Side-chain changes in a minibinder against a DUF3231 family protein

This site on a DUF3231 family protein from Bacillaceae posed a problem of fit. Its helices are rich in alanine and other small residues, with larger hydrophobic and charged groups scattered around them. A binder had to cover that largely apolar surface while accommodating the polar groups. All structures and binding effects below were model predictions, and experiments might disagree.

Target sequence: MLVDKGLYMRSPHVIPVKETSFVESKKFMGGLFGDKRPLNVIEITNIYINLKRNALGKTIMVGFSQVAQSKEVGQFMTRGGDIAAKHTKVFSEFLEESYLPVSMSWDMEVTDSTSPPFSEKLMMFMTTSLIALSAGIYATSAASSARKDISLNFIRLSAEIANYAEDGANILIKNGWFEEPPHPADHDELANR

Starting binder: SDEIEEFFGELFSGIDAAKAKLKKSSDDDDDDDDEVEELLKALDRTYRLLTRAYESFIKAEDQ

Folding the sequences together gives this model.
């Protein structure tokens, strides 16, 4: 319920391809401080995918913040929602610079705060895992983005959410919610309960 | 399982490629060495976090 209504984006729009077929080698590689070429198809795809992921992540973390029972988990989730909103703005601005539609103006507002809560252990595990995945996807997006300002931005944003995910892992450990490296005895003991 | 392994493999490869790109850019430009070092550490952190997540997915799949 918490996730169902606001997660699905409709109809990505066809992006004009003519600008992406014109690559001048110096402009293609020198985008950090100089004259910026338009985004190519790979860069557009990287930005849209991560825009979608941040919109979903914001909805999830805002929802978790509304149902969190402890102050610590609630504050962690609120911080995560704020980070997702920040990253959404960064990605939207890149699309707007290339005169691309931000068709991701969506109804991701959380409208139902009465959904049954997950346990705080599950919420922390899910959020921390999702952010770790997003950090890896940002790194992959940086690697495949030829425009240097795009690539560097993905790396910087990856660093921010990696720090956030590390803080999540520390909360999991502190509360006894995160498994230590596996031992055969620990696995067997859990299975027997 | 092959799908999960391939997906995570692509993420790990992407991290390695991002690190290589960052190091190459630093060599070509006199970028802030302190920022580059911090970003490389963050990519290493991402790698460790993903390893932990991957191990969790494999454990859940086996059970």
């Amino acid at each position: 319920m918490l996730v169902d209504k606001g997660l699905y984006m409709r109809s990505p729009h066809v992006i004009p391809v003519k600008e992406t077929s014109f690559v001048e080698s110096k402009k293609f590689m020198g985008g950090l401080f100089g004259d910026k070429r338009p985004l190519n198809v790979i860069e557009i795809t990287n930005i849209y995918i991560n825009l979608k992921r941040n919109a979903l992540g914001k909805t999830i973390m805002v929802g978790f913040s509304q149902v969190a029972q402890s102050k610590e988990v609630g504050q962690f989730m609120t911080r995560g929602g704020d980070i997702a909103a920040k990253h959404t703005k960064v990605f939207s601005e890149f699309l707007e610079e290339s005169y691309l539609p931000v068709s991701m103006s969506w109804d991701m507002e959380v409208t139902d705060s009465t959904s049954p809560p997950f346990s705080e252990k599950l919420m922390m595990f899910m959020t921390t895992s999702l952010i770790a995945l997003s950090a890896g996807i940002y790194a992959t997006s940086a690697a495949s983005s030829a425009r240097k300002d795009i690539s560097l931005n993905f790396i910087r944003l990856s660093a921010e959410i990696a720090n956030y995910a590390e803080d999540g892992a520390n909360i999991l450990i502190k509360n006894g919610w995160f498994e230590e490296p596996p031992h055969p005895a620990d696995h067997d003991e859990l299975a027997n309960r | 399982s092959d799908e999960i392994e391939e997906f995570f493999g692509e993420l790990f490869s992407g991290i390695d490629a991002a690190k290589a790109k960052l190091k190459k850019s630093s060599d070509d430009d006199d970028d802030d060495d302190d920022e580059v070092e911090e970003l490389l550490k963050a990519l290493d952190r991402t790698y460790r976090l993903l390893t932990r997540a991957y191990e969790s997915f494999i454990k859940a799949e086996d059970q």

The 63-residue starting binder, two helices joined by a loop, served as the first lead. Below, residues numbered above 63 are the target's, and lower numbers are the binder's unless marked otherwise.

1. A42V and L49N changed the second helix, where Ala42 rested on Ala159 and Leu49 on Ala162 and Ala165. Relative to the current lead, the mutant was predicted to be a far poorer binder. Val42 still met Ala159, but Asn49 only grazed the target. Lost apolar cover at 49 or crowding at 42 could have been responsible.

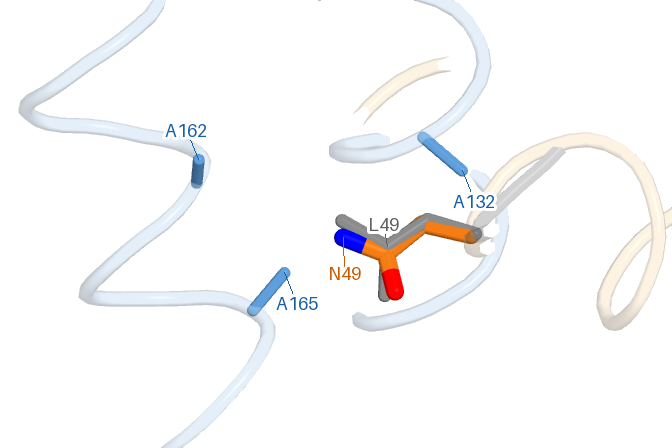
L49N near target Ala132, Ala162 and Ala165, with the old binder overlaid on the new pose, the old side chain gray, the new one orange and target residues blue. These views use one predicted model apiece and draw its polar contacts as dashes; the text counts only contacts that most of the models share.

2. S25F replaced a serine with no steady contact, and R45K an arginine that lay against Ala162 and Glu166 and hydrogen-bonded to Asn163. This mutant was modelled as a stronger binder and became the current lead. Phe25 covered Lys148, Ser151 and Leu152, Lys45 added a salt bridge with Glu166, and Lys21 gained a hydrogen bond to Ser151. Added burial, charge pairing or both probably helped.

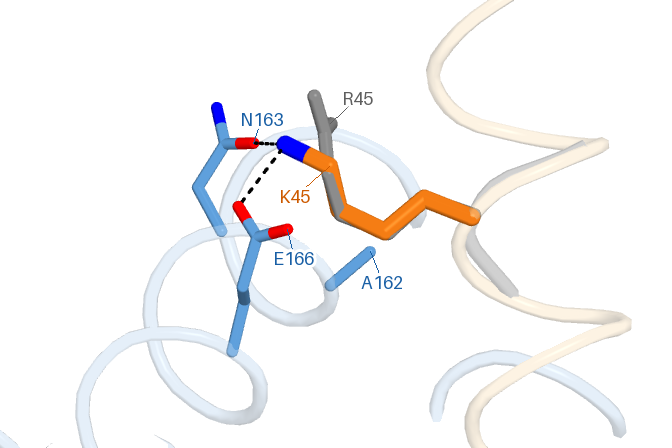
R45K beside target Ala162, Asn163 and Glu166.

3. F25I, R52V and S56I altered the ring over Lys148, Ser151 and Leu152, the arginine on Phe178 and the serine on Phe125. With these introduced, predicted binding held steady. Ile25 kept only Lys148, Val52 retained Phe178, and Ile56 reached both phenylalanines. Small gains and losses may have cancelled.

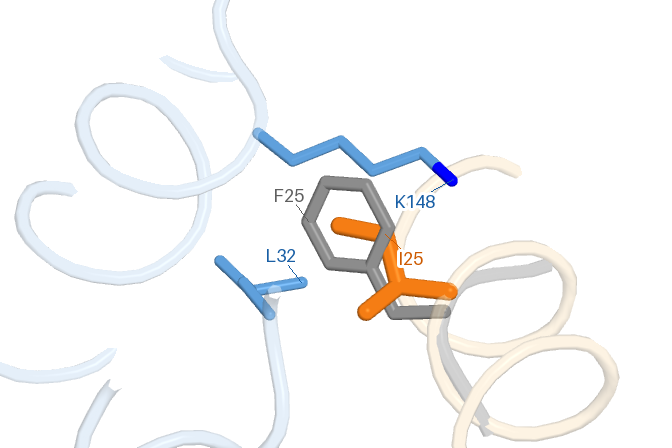
F25I near target Leu32 and Lys148, with the old binder overlaid on the new pose.

4. L11Y, L39I and A42G changed residues that touched Gly136 and Ile137, Ile155 and Arg156, and Ala159, respectively. The combination appeared severely detrimental to modelled binding. The binder could not be placed reliably, leaving no contacts to interpret. Tyrosine's bulk, isoleucine's branching and glycine's tendency to loosen helices were all possible causes.

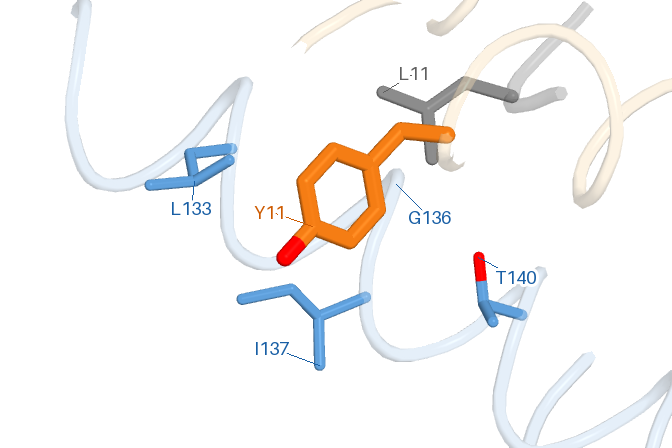
L11Y with target Leu133, Gly136, Ile137 and Thr140.

5. F25Y added a hydroxyl to the ring over Lys148, Ser151 and Leu152, while E55D shortened a residue with no lasting target contact. The pair was expected to leave affinity intact. Tyr25 kept Lys148 and Leu152, and Asp55 stayed free, suggesting that the ring's contact with Ser151 was dispensable.

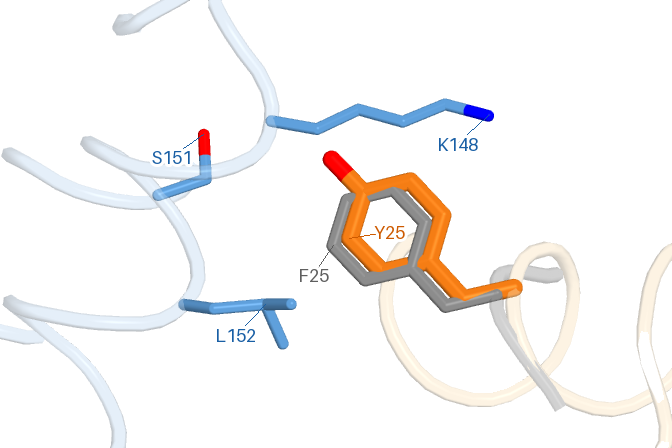
F25Y beside target Lys148, Ser151 and Leu152.

6. L11K and L50F replaced the leucine on Gly136 and Ile137 and the leucine on Ala132 and Leu133. Relative to the current lead, they made a poorer predicted binder. Lys11 lay along Ile137 and Thr140, with a backbone hydrogen bond to the latter, while Phe50 traded Ala132 for Gly136. Desolvating a charge on this apolar patch may have been costly, though the larger ring could also have contributed.

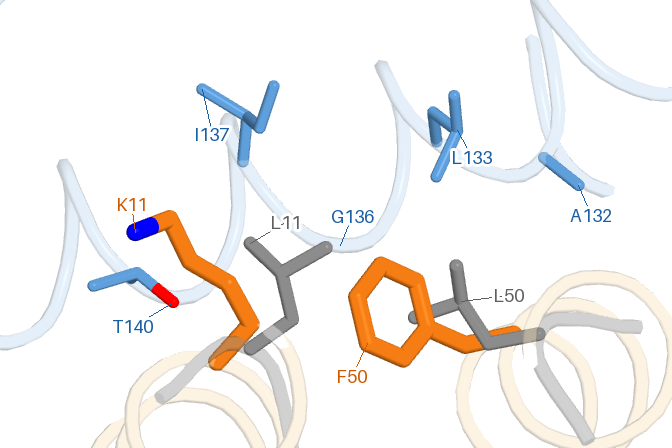
L11K and L50F among target Ala132, Leu133, Gly136, Ile137 and Thr140.

7. K21L, L39M and K45R came together. Lys21 had hydrogen-bonded to Ser151 and the backbone of Ala142, Ala143 and Ser145; Leu39 had touched Ile155 and Arg156; Lys45 had paired with Glu166. The mutant was computed to be a much weaker binder. Leu21 lost the hydrogen bonds, Met39 exchanged Arg156 for Leu152, and Arg45 preserved the lysine's contacts. Position 21 was the likeliest cause, since a leucine side chain cannot donate hydrogen bonds to backbone carbonyls.

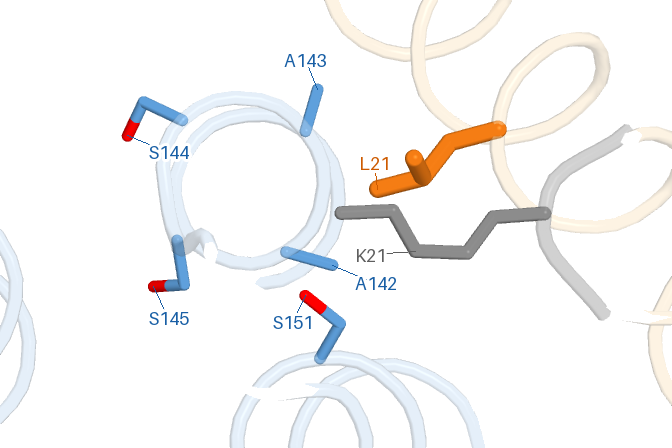
K21L with target Ala142, Ala143, Ser144, Ser145 and Ser151.

8. L43A and L50V trimmed a leucine that skimmed Ala139, Ile155 and Ser158 and another seated on Ala132 and Leu133. Introducing them left predicted binding about the same. Ala43 made no steady contact and Val50 only brushed Ala132, while Ile15 gained Gly136. Neither leucine seemed essential.

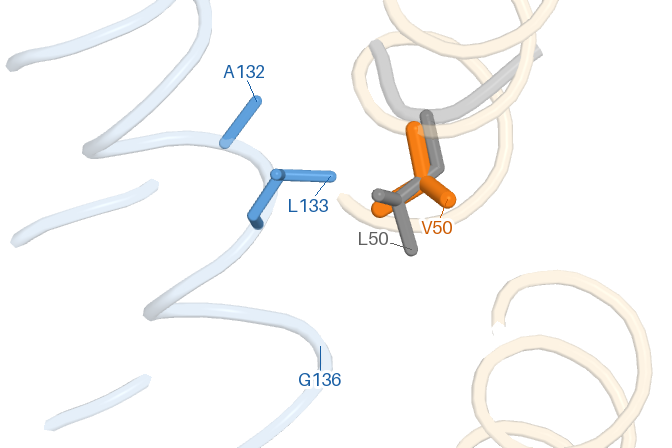
L50V near target Ala132, Leu133 and Gly136.

9. A18W and R52Y put aromatic rings where Ala18 met Ala139 and Arg52 met Phe178. They appeared highly detrimental to predicted binding. No dependable bound arrangement emerged. Alanine facing alanine suggests a narrow gap that tryptophan would overfill, although that change was not tested alone.

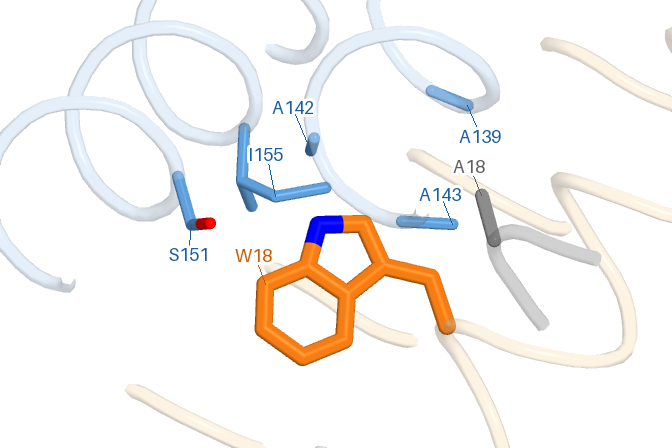
A18W among target Ala139, Ala142, Ala143, Ser151 and Ile155.

10. E55K reversed a charge with no steady target partner, and K59S removed a lysine that grazed Glu179. The changes were expected to preserve affinity. Neither new residue engaged the target, consistent with both lying outside the main interface.

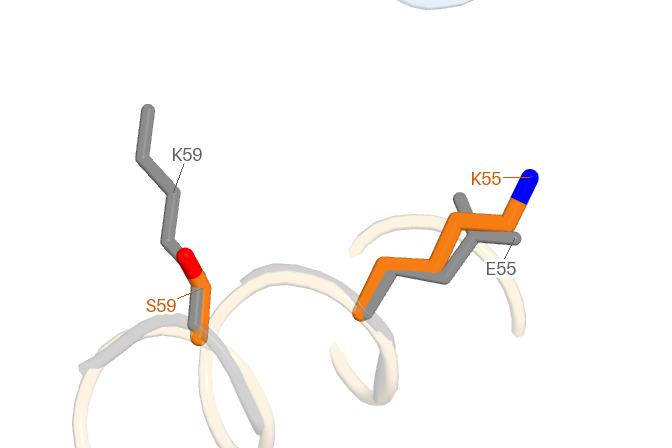
K59S and E55K, with the old binder overlaid on the new pose and no target residue near enough to draw.

11. L11Y, L22Y and E35N changed the leucine on Gly136 and Ile137, the leucine on Ile155 and the glutamate paired with Arg156. Against the current lead, this was a far poorer binder in the prediction. As with the earlier Tyr11 mutant, its placement was uncertain. Oversized rings or removal of the salt bridge might have been responsible.

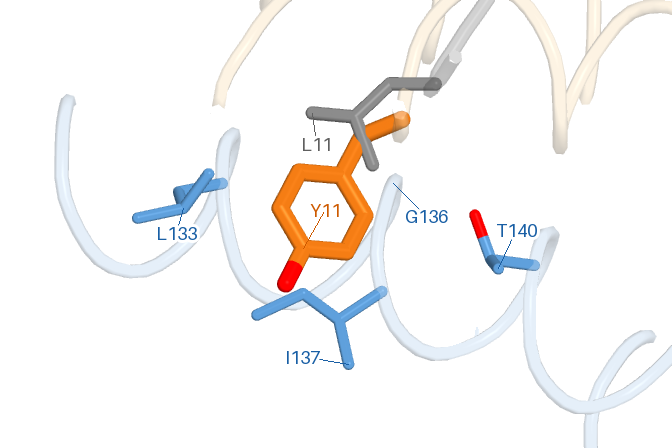
L11Y beside target Leu133, Gly136, Ile137 and Thr140.

12. L39V shortened the leucine on Ile155 and Arg156, and F57Y modified a ring that brushed Leu133. The mutant was modelled as a weaker binder. The binder shifted, bringing Val39 against the target's Phe22 and Ala159, leaving Tyr57 free and breaking the Glu35 salt bridge with Arg156. Leucine's shape at 39 may have helped keep the helix in register.

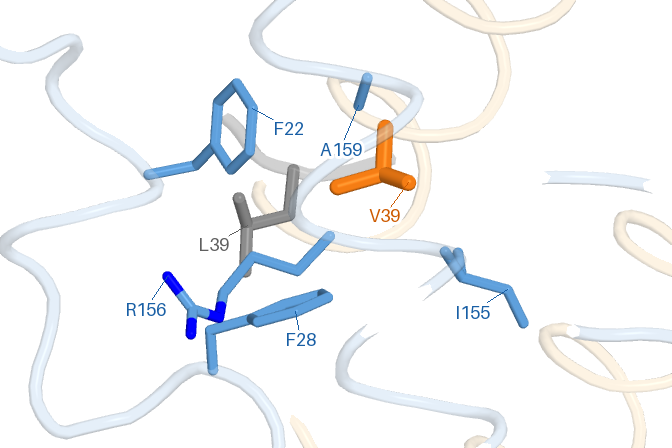
L39V with target Phe22, Phe28, Ile155, Arg156 and Ala159.

13. L11E and F57M replaced the leucine covering Gly136 and Ile137 and the ring at the edge of Leu133. With both introduced, computed binding was much looser. Glu11 hydrogen-bonded to Thr140 and the Ile137 backbone but left Gly136, Met57 skimmed Ser129, and Phe7 replaced Phe8 on Leu133. As with lysine at 11, polar bonding probably failed to repay partial burial of a charge.

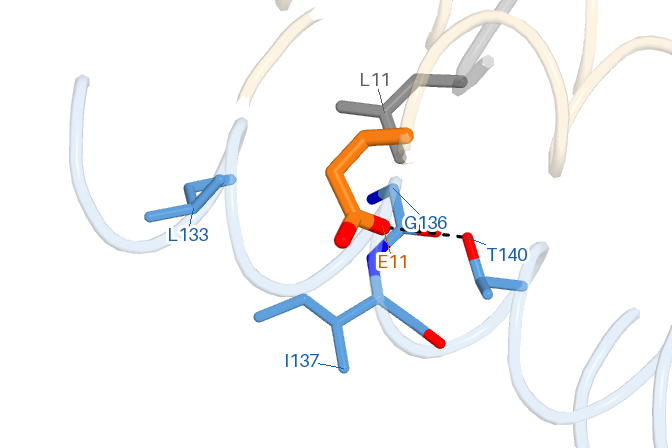
L11E near target Leu133, Gly136, Ile137 and Thr140.

14. F25L and A42L changed the ring on Lys148, Ser151 and Leu152 and the alanine opposite Ala159. They appeared strongly detrimental to modelled binding. Leu25 kept Lys148 and Leu152, as the tolerated tyrosine had, and Leu42 still met Ala159, so the contacts alone did not explain the drop. Crowding at 42 was plausible, as with valine earlier.

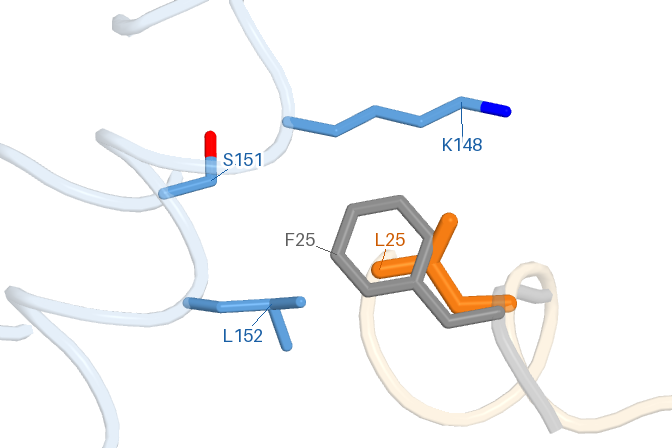
F25L beside target Lys148, Ser151 and Leu152.

15. K21V, K45F and K59R replaced the lysines that bonded to the backbone around Ala143, engaged Asn163 and Glu166, and grazed Glu179, respectively. They were expected to lower affinity sharply. Val21 scarcely reached the target, Phe45 lay on Ala162, Ala165 and Glu166 without polar bonds, and Arg59 brushed Pro181. Apolar contact apparently could not replace the lost hydrogen bonds and salt bridge.

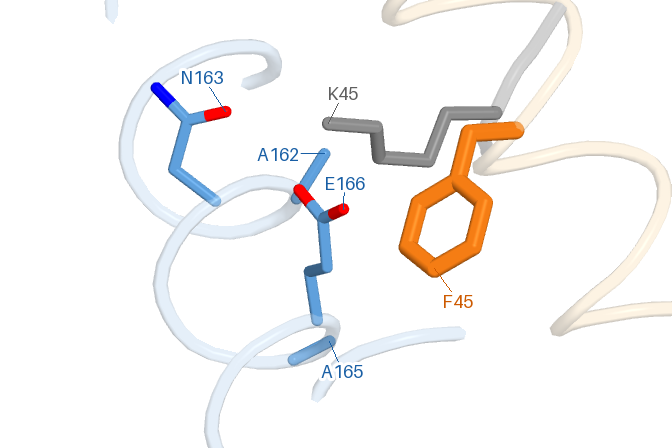
K45F with target Ala162, Asn163, Ala165 and Glu166.

16. L39R, L49I and K59L altered the leucine on Ile155 and Arg156, the leucine on Ala162, Ala165 and Glu166, and the lysine near Glu179. Relative to the current lead, the predicted result was a poorer binder. Arg39 kept only Ile155, Ile49 met Ala132 and Ala162, and Leu59 reached Pro181. Elsewhere, Lys21 lost Ser151 and Leu22 lost Ile155. Repulsion from Arg156 or a changed fit at 49 may have outweighed the new contacts.

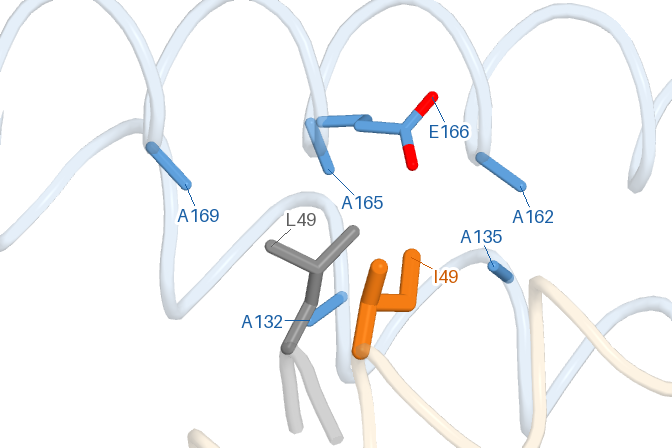
L49I among target Ala132, Ala135, Ala162, Ala165, Glu166 and Ala169.

17. F25L, S26G and R52V changed the ring on Lys148, Ser151 and Leu152, its unengaged serine neighbor and the arginine on Phe178. In computed binding, the mutant was about level with the current lead. Leu25 retained Lys148 and Val52 retained Phe178. This tolerance of Leu25 pointed to A42L as the probable liability in mutant 14.

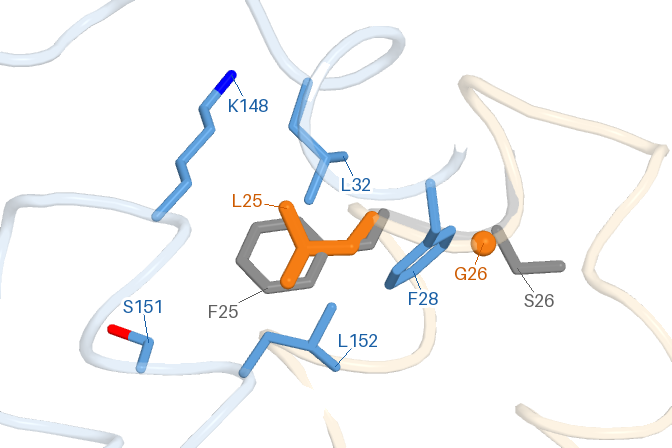
F25L and S26G near target Phe28, Leu32, Lys148, Ser151 and Leu152.

18. D31I, in the loop, and A53L and E55R, in the second helix, changed residues with no steady target contact. Introducing them gave tighter predicted binding, and the mutant became the current lead. Ile31 reached Leu152, Leu53 settled against Ser129 and Leu133, and Arg55 remained free. Asp28 and Asp30 also formed salt bridges with Lys148. Wider hydrophobic cover and added charge pairing probably helped, but no single change could be credited.

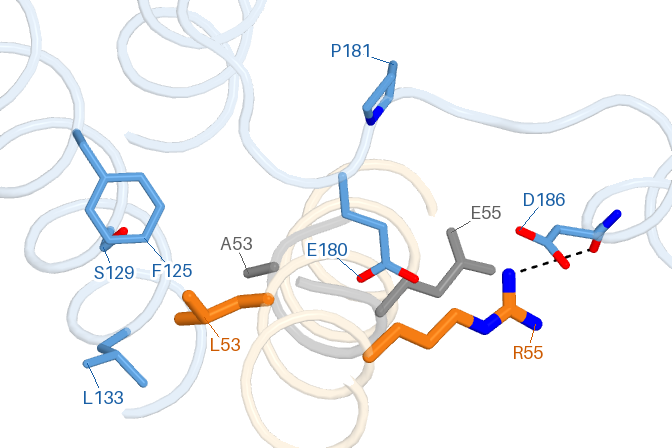
E55R and A53L with target Phe125, Ser129, Leu133, Glu180, Pro181 and Asp186.

Mutant 18 was the best design overall, carrying S25F, D31I, R45K, A53L and E55R. It was predicted to bind better than the starting binder, and its interface was modelled with confidence.

Final binder: SDEIEEFFGELFSGIDAAKAKLKKFSDDDDIDDDEVEELLKALDKTYRLLTRLYRSFIKAEDQ

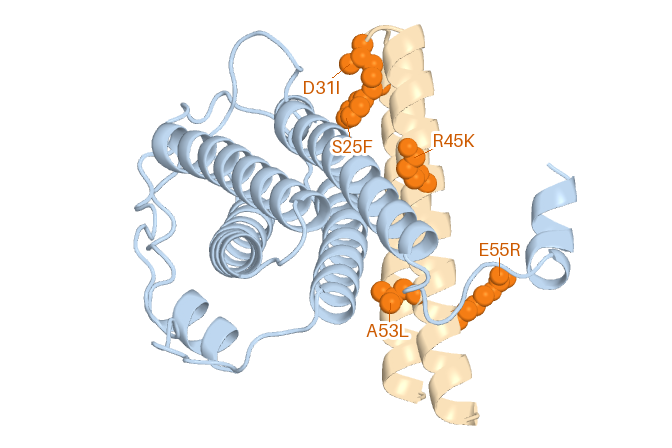
The whole final complex, with the target pale blue, the binder pale orange and side chains that differ from the start as orange spheres.

The predictions favored a closely fitted apolar core: leucine at binder position 11 over Gly136 and Ile137, at 39 against Ile155 and Arg156, and at 49 by Ala165, with alanines at 18 and 42 facing Ala139 and Ala159. Around it, they favored Lys21 donating hydrogen bonds to the target backbone, Lys45 pairing with Glu166, and acidic residues near Lys148 and Arg156. Both improvements included hydrophobic side chains at previously unengaged positions, first 25 and then 31 and 53. Position 25 accepted several sizeable side chains, and 43, 50, 52 and 55 also showed some latitude.

Because changes always came in groups, the lessons for single positions remained inferences. The predictions disfavored mutants with a charge or tyrosine at 11, extra bulk at 18 or 42, glycine at 42, an apolar residue at 21, or any of the tested replacements for Leu39 and Leu49.